# An antibody Fv against a chitin-binding type-3 domain

How does an antibody grip a surface where lysine and arginine sit among hydroxyl groups, aromatic rings and aliphatic side chains? That is the problem posed by this site on a chitin-binding type-3 domain-containing protein. All structures and binding effects here are inferred by computation, not observed.

Target: MLYVGSTYPSNVAVGSKNAKAVFRGSTPQWAPPWQAGVRYTTGDIVRNNSGFYRCIADHNATSLEEPGIAGKTSWRYRWQTI

Starting design: VH: DVQLQESGPSLVKPSQTLSLTCSVTGDSEDLEGVSWIRKFPGNRLEYMGFVADDDLVHYNPSLKSRISITRDTSKNQYYLDLNSVTTEDTATYYCANLELEYWGQGTLVTVSA VL: DIVLTQSPATLSVTPGNSVSLSCRASQSVQNDLHWYQQKSHESPRLLIKYASQSSSGIPSRFSGSGSGTDFTLSINSVETEDFGMYFCQQSMRPPPTFGGGTKLEIK

Predicted starting complex, target first:
Amino acid sequence: MLYVGSTYPSNVAVGSKNAKAVFRGSTPQWAPPWQAGVRYTTGDIVRNNSGFYRCIADHNATSLEEPGIAGKTSWRYRWQTI
Amino acid sequence: DVQLQESGPSLVKPSQTLSLTCSVTGDSEDLEGVSWIRKFPGNRLEYMGFVADDDLVHYNPSLKSRISITRDTSKNQYYLDLNSVTTEDTATYYCANLELEYWGQGTLVTVSA
Amino acid sequence: DIVLTQSPATLSVTPGNSVSLSCRASQSVQNDLHWYQQKSHESPRLLIKYASQSSSGIPSRFSGSGSGTDFTLSINSVETEDFGMYFCQQSMRPPPTFGGGTKLEIK
């Protein structure tokens, strides 16, 4: 997982553009932290709850869509674990 | 505790729209939306889709052109519409929460001329 | 869609004996596999969630095991109220899918 010191960065840039995710081979190393209130589209990658997730359906995120919540399966209609 | 109850017609003619209501009573604050599931003769279960309390929807791709799932926040009711039905849509229809933990009693809908 | 194959289709058992019901997934569902009981003219009742976690109020004679593609529901000392249909269901990938069921009947 990509850290700056002990901090998981909220953003990673390549030149003037923000990265959407960082991989080592097929293994994700960094993605933007998931946030409620954000509009996600299919293919977006986030980090949350010690995991990485790819958006599989366009949506406006609320707490109902928070990926990786234990005991909840509703987020799997929006997110696929990677 | 939450209670879910399906209601609607028990007989629908081919080519018509099947319309069902799921009424929710009790501690509905823990209910974050409603899923619809049907059980065909011969014990095959099919997940149909859901509407969440933030109006987010999902439809099984097998039904996507025919299905609509909606809700009325003021009535604590959730609705299923299935268009252009055929005899193959004869099934017992259930509503449940998103996690499929709490189920209604089910309602048998027969599609017959 | 992920296909869940349940076996056997019918299982005849004398009350007091123990049984195991199988569910096999066409691709890994990790631990996102759940078990339901459905008796005649009743709605499905969640027994086991996430492969091995007992749902609230479920007798301890019901237990689940497995991960990935192969899952088992075990019923120790079957009681007469246990007869009926048993379904597995995956929640790993939309759409959720169900197995074809195992009928547990009195021998």

Numbering is sequential along each chain. Binder residues are labelled heavy or light, and all others are the target's. Each design modifies the incumbent, the best so far, and is compared with it.

## CDR-H2, CDR-H1 and CDR-L3

Q: The starting design has no reliably modelled binding position. What does heavy Leu56→Phe do?

A: The modelled interface improves greatly, and this becomes the incumbent. The new CDR-H2 ring rests against target Ala57, His59 and Arg78. A broad, flat side chain plausibly suits the faces of histidine and arginine better than branched leucine does.

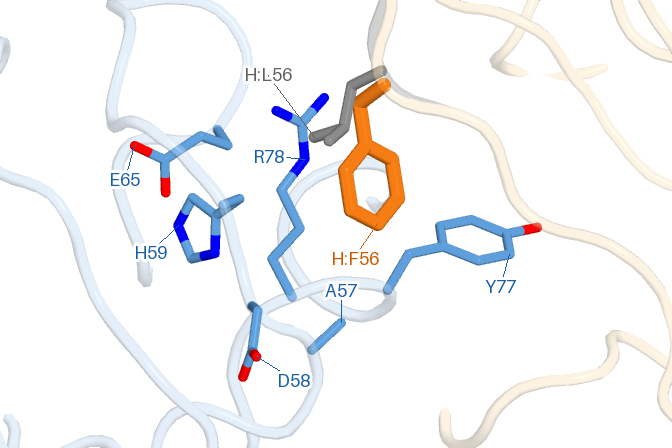
Heavy Leu56→Phe near target Ala57, His59 and Arg78, with the old side chain gray, the new one orange and target residues blue. Each close-up shows one of several predicted models, with close polar atoms joined by dashes; the text follows the consensus of the predictions, so the two can differ.

Q: What follows from heavy His58→Phe + light Met92→Phe + light Pro94→Phe?

A: The combination is predicted to be very harmful and is dropped. Previously, heavy His58 met target Tyr77, light Met92 grazed Arg76, and light Pro94 touched both. Now no dependable pose emerges, so contacts cannot identify the culprit.

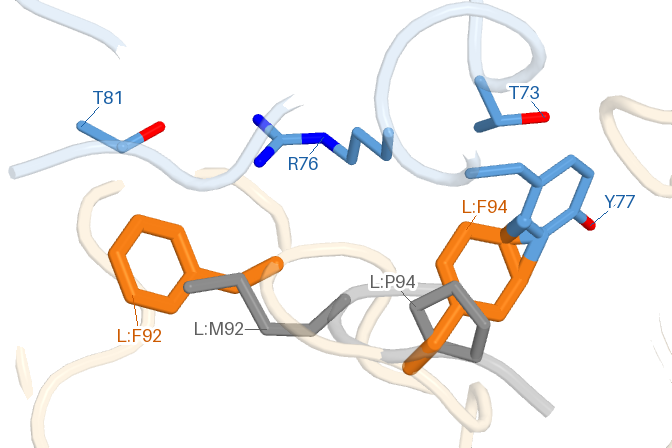
Light Met92→Phe + light Pro94→Phe near target Arg76 and Tyr77.

Q: How does heavy Glu32→Arg fare?

A: It is predicted to diminish binding, so the glutamate stays. Both side chains touch target Leu64, but a salt bridge to Lys72 gives way to neighbouring positive charges, the likely cause. Heavy Glu99 also loses contact with that lysine.

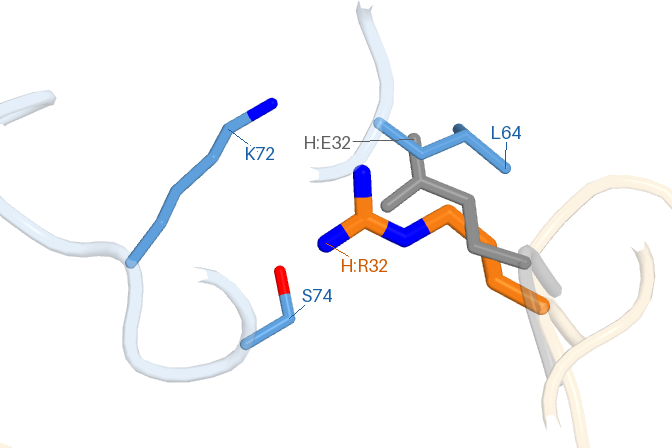
Heavy Glu32→Arg beside target Leu64 and Lys72.

Q: What about light Asp32→Asn + light Pro94→Gly + light Pro96→Gln?

A: This is expected to be a much weaker binder, and the incumbent stands. The salt bridge from light 32 to target Arg76 becomes a hydrogen bond. Light Gly94 loses Arg76 and only brushes Tyr77. Light Gln96 adds hydrogen bonds to Tyr77, but heavy Glu99 loses bonds to Thr73 and Ser74. The new bonds apparently cannot repay these combined losses.

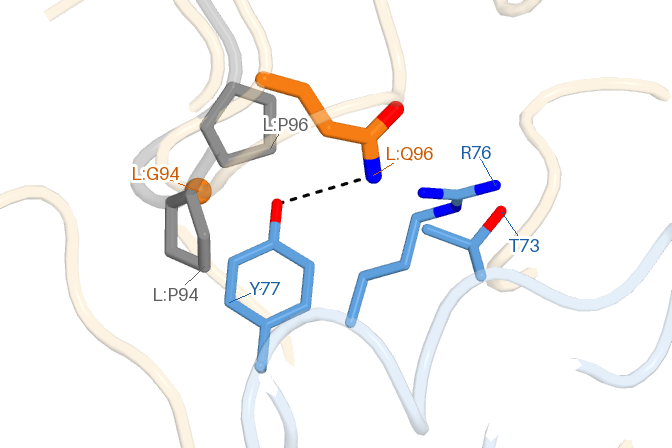
Light Pro94→Gly + light Pro96→Gln near target Arg76 and Tyr77.

## CDR-L2 and the target's Gly71–Thr73 stretch

Q: What is the effect of heavy Ala52→Ser + light Tyr50→Phe?

A: The pair is predicted to be helpful and becomes the incumbent. Light 50 gives up a hydrogen bond to the target's Lys72 backbone, but now lies along Gly71, Lys72 and Thr73. Heavy Ser52 loses a faint contact with Leu64 and still skims Arg78. Elsewhere, heavy Tyr47 gains a hydrogen bond to Tyr77, and heavy Leu98 reaches Ser74. Neither change can be credited alone.

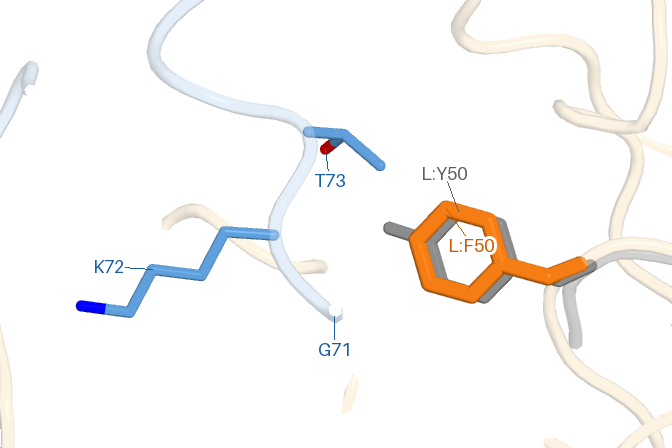
Light Tyr50→Phe against target Gly71, Lys72 and Thr73.

Q: Where does heavy His58→Tyr + light Phe50→Tyr + light Met92→Arg lead?

A: The modelled interface deteriorates, and the design is set aside. Heavy 58 still meets target Tyr77. Light Tyr50 bonds to the Gly71 backbone but leaves Lys72 and Thr73, while light Arg92 puts positive charge beside Arg76. The recent gains at heavy Tyr47 and Leu98 vanish. Repulsion and poorer packing may both contribute.

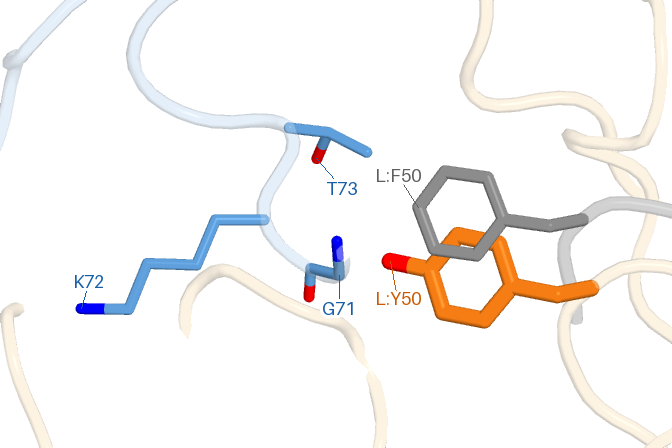
Light Phe50→Tyr beside target Gly71, Lys72 and Thr73.

Q: What happens with light Phe50→Asp?

A: Predicted binding falls sharply, so phenylalanine stays. Aspartate scarcely reaches target Gly71 and forms no salt bridge with Lys72. A new bond from light Lys49 to the Gly71 backbone does not compensate. This position seems to need surface coverage more than negative charge.

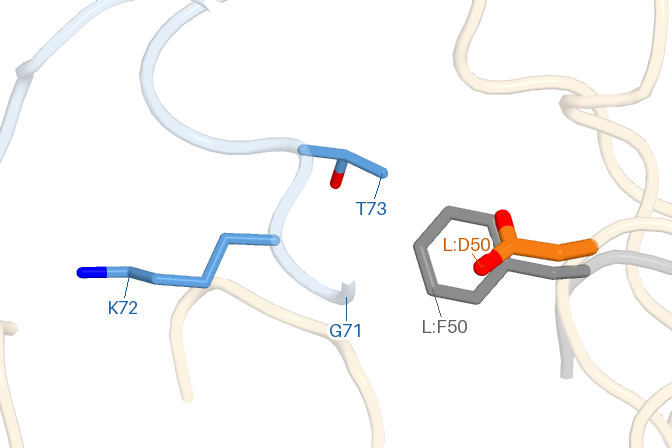
Light Phe50→Asp near target Gly71, Lys72 and Thr73.

Q: How does heavy Phe56→Leu + light Phe50→Leu compare?

A: A far weaker binder is expected, and both rings are retained. Heavy Leu56 keeps target Arg78 but loses Ala57 and His59. Light Leu50 touches Ala70 instead of Gly71 through Thr73. Hydrophobicity alone seems insufficient, in keeping with the earlier comparison at heavy 56.

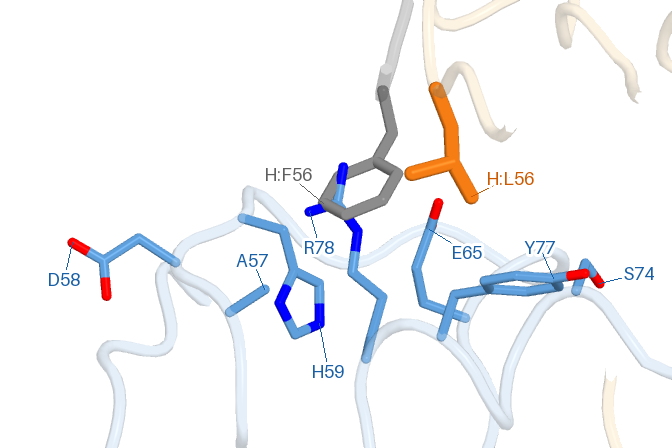
Heavy Phe56→Leu near target Ala57, His59 and Arg78.

## CDR-H3 and CDR-H2

Q: What comes of heavy Phe56→His + heavy Leu98→Ile + heavy Glu99→Ser?

A: These changes are predicted to diminish binding greatly and are discarded. Heavy His56 keeps target His59 and bonds to Glu65 and the Asn60 backbone, but leaves Ala57 and Arg78. Heavy Ile98 adds Tyr77 to its Ser74 contact. Heavy Ser99 only grazes Thr73, whereas glutamate touched Lys72 and hydrogen-bonded to the side chains and backbone of Thr73 and Ser74. That loss is probably costly, though heavy Asp54 also loses its salt bridge to Arg78.

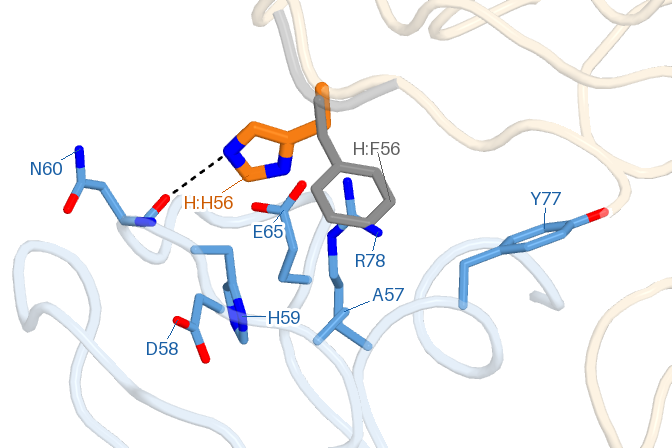
Heavy Phe56→His among target Ala57, His59, Asn60, Glu65 and Arg78.

Q: What does heavy Asp53→Leu do?

A: It is predicted to be harmless but no advance, so the incumbent stands. Either residue makes only glancing contact with target Leu64, suggesting a peripheral position. Heavy Asp54 loses its bond to Thr62 and nears the like-charged Glu65, with little net effect.

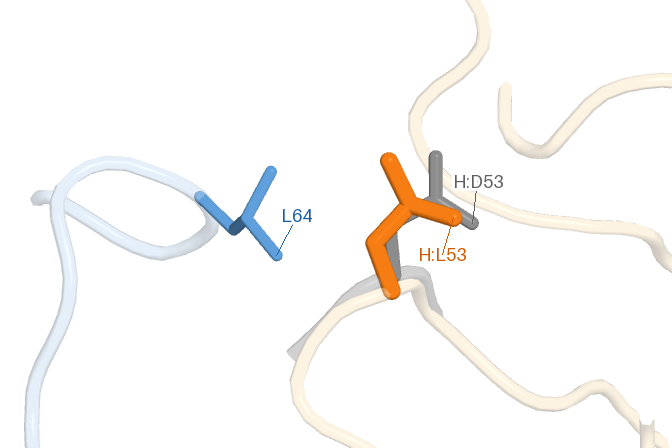
Heavy Asp53→Leu near target Leu64.

Q: And heavy Ser52→Ile + heavy Asp54→Glu + light His34→Lys?

A: The modelled interface deteriorates severely, and nothing is kept. Heavy Asp54 had engaged target Thr62, Leu64 and Arg78, but the longer glutamate holds no lasting contact. Light Lys34 loses histidine's slight touch on Thr73, and heavy Ile52 brushes Leu64 and Ser74 instead of Arg78. The pose shifts, taking heavy Phe56 off Ala57 and His59. Preserving charge at heavy 54 does not preserve geometry in this combination.

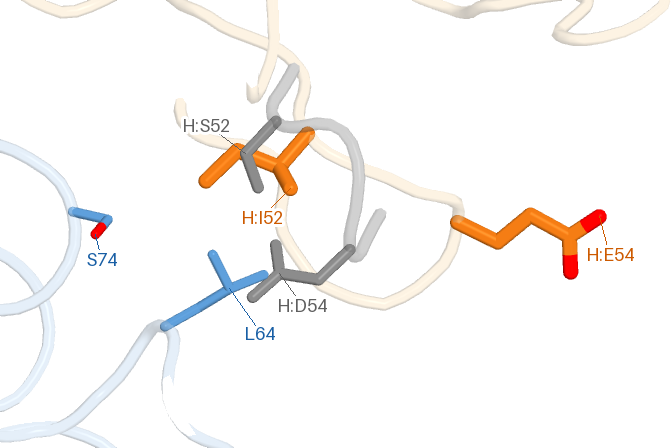
Heavy Ser52→Ile + heavy Asp54→Glu near target Leu64 and Ser74, with the old binder laid onto the new pose.

## CDR-L3 and the target's Thr73–Thr81 face

Q: What results from light Ser91→Arg + light Pro94→Leu?

A: The pair is predicted to be strongly harmful and is rejected. Light Arg91 keeps serine's contact with target Thr73 and adds hydrogen bonds to Thr73 and Arg76. Light Leu94 keeps Tyr77 but trades Arg76 for Ile56. Meanwhile, heavy Asp54 loses Thr62 and Leu64, so local gains may come at the expense of the wider fit.

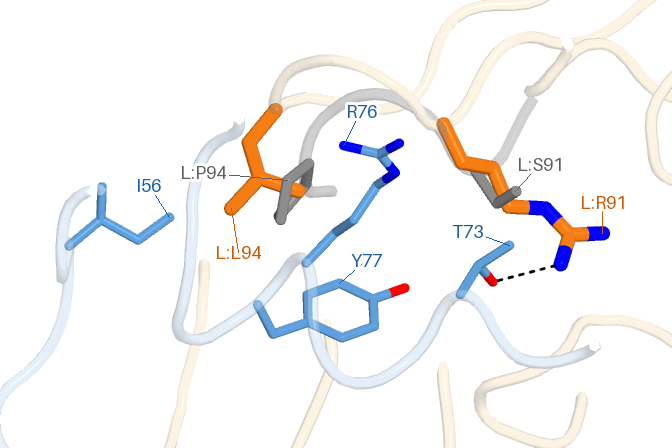
Light Ser91→Arg + light Pro94→Leu near target Ile56, Thr73, Arg76 and Tyr77.

Q: How does heavy Phe50→Gly + heavy His58→Tyr + light Met92→Trp perform?

A: It is predicted to boost binding and becomes the incumbent. Heavy 50 gives up its contact with target Tyr77, while heavy 58 maintains its own. Light Trp92 covers Arg76, as methionine did, and extends to Thr81. Light Pro94 gains Ile56. Tryptophan's broad ring plausibly suits arginine, and glycine may free space, but their contributions are not separated.

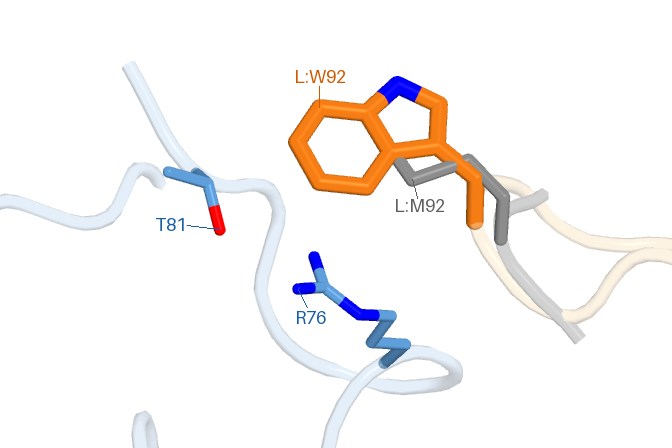
Light Met92→Trp beside target Arg76 and Thr81.

Q: What is the outcome of light Pro94→Tyr?

A: A weaker binder is expected, so proline stays. Tyrosine keeps target Tyr77 but loses Ile56. Heavy Tyr58 gains contact with Arg78, yet heavy Tyr47 loses its bond to Tyr77 and light Phe50 leaves Lys72. Compact, rigid proline may support the surrounding contacts better.

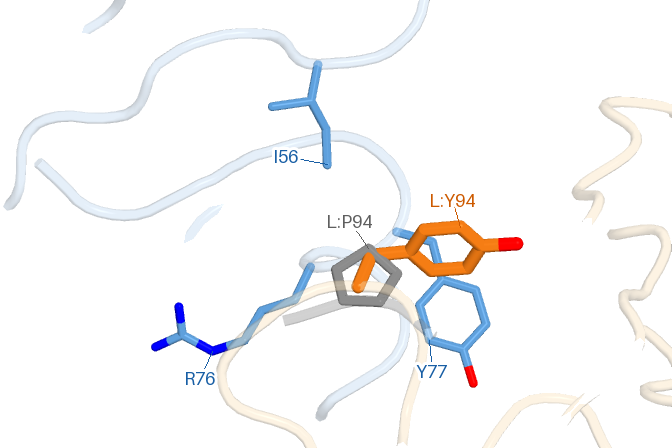
Light Pro94→Tyr near target Ile56, Arg76 and Tyr77.

Q: What does light Ser91→Tyr bring?

A: The change is predicted to be very harmful and is not kept. Both residues touch target Thr73, but heavy Glu99 loses its hydrogen bonds to that threonine and its contact with Lys72. The ring probably crowds this polar network.

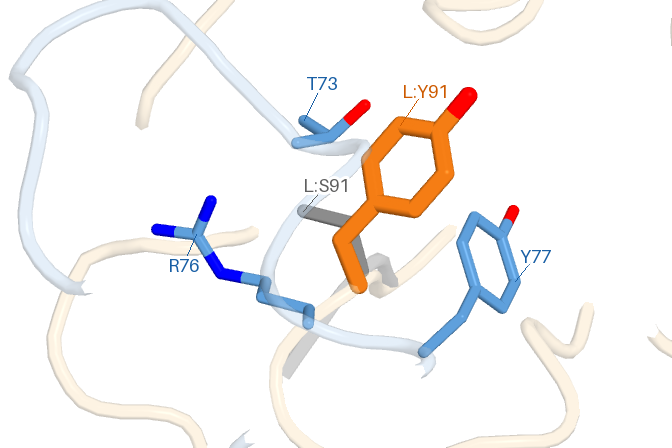
Light Ser91→Tyr near target Thr73, Arg76 and Tyr77.

## The whole interface

The best design carries heavy Phe50→Gly + heavy Ala52→Ser + heavy Leu56→Phe + heavy His58→Tyr + light Tyr50→Phe + light Met92→Trp. Its interface is confidently modelled, and it is predicted to bind far better than the start.

Final design: VH: DVQLQESGPSLVKPSQTLSLTCSVTGDSEDLEGVSWIRKFPGNRLEYMGGVSDDDFVYYNPSLKSRISITRDTSKNQYYLDLNSVTTEDTATYYCANLELEYWGQGTLVTVSA VL: DIVLTQSPATLSVTPGNSVSLSCRASQSVQNDLHWYQQKSHESPRLLIKFASQSSSGIPSRFSGSGSGTDFTLSINSVETEDFGMYFCQQSWRPPPTFGGGTKLEIK

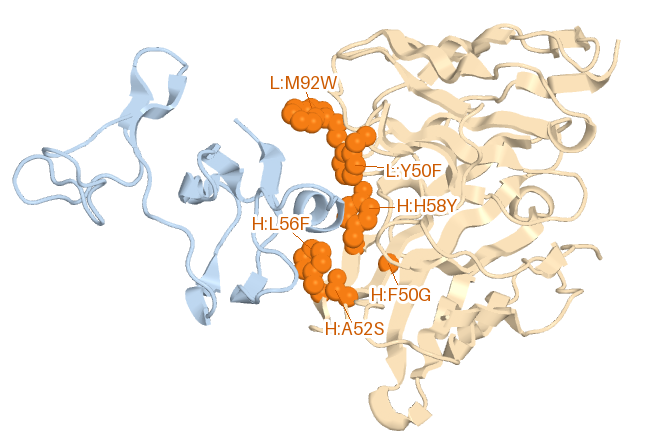
The final complex, with the target pale blue, the binder pale orange and side chains that differ from the start as orange spheres.

The predictions favor phenylalanine at heavy 56, against target Ala57, His59 and Arg78, and at light 50, along Gly71 through Thr73. Light Trp92 over Arg76 and heavy Tyr47 and Tyr58 around Tyr77 extend the aromatic contacts, though none is tested alone.

They also favor acids facing the target's positive charges: heavy Glu32 at Lys72, heavy Asp54 at Arg78 and light Asp32 at Arg76. Heavy Glu99 supplies hydrogen bonds to Thr73 and Ser74. Compact residues suit light 91 and 94, as serine and proline respectively.

The predictions argue against positive charge facing Lys72 or Arg76, bulk at light 91 or 94, loss of the rings at heavy 56 and light 50, and new hydrogen bonds gained at the cost of established contacts.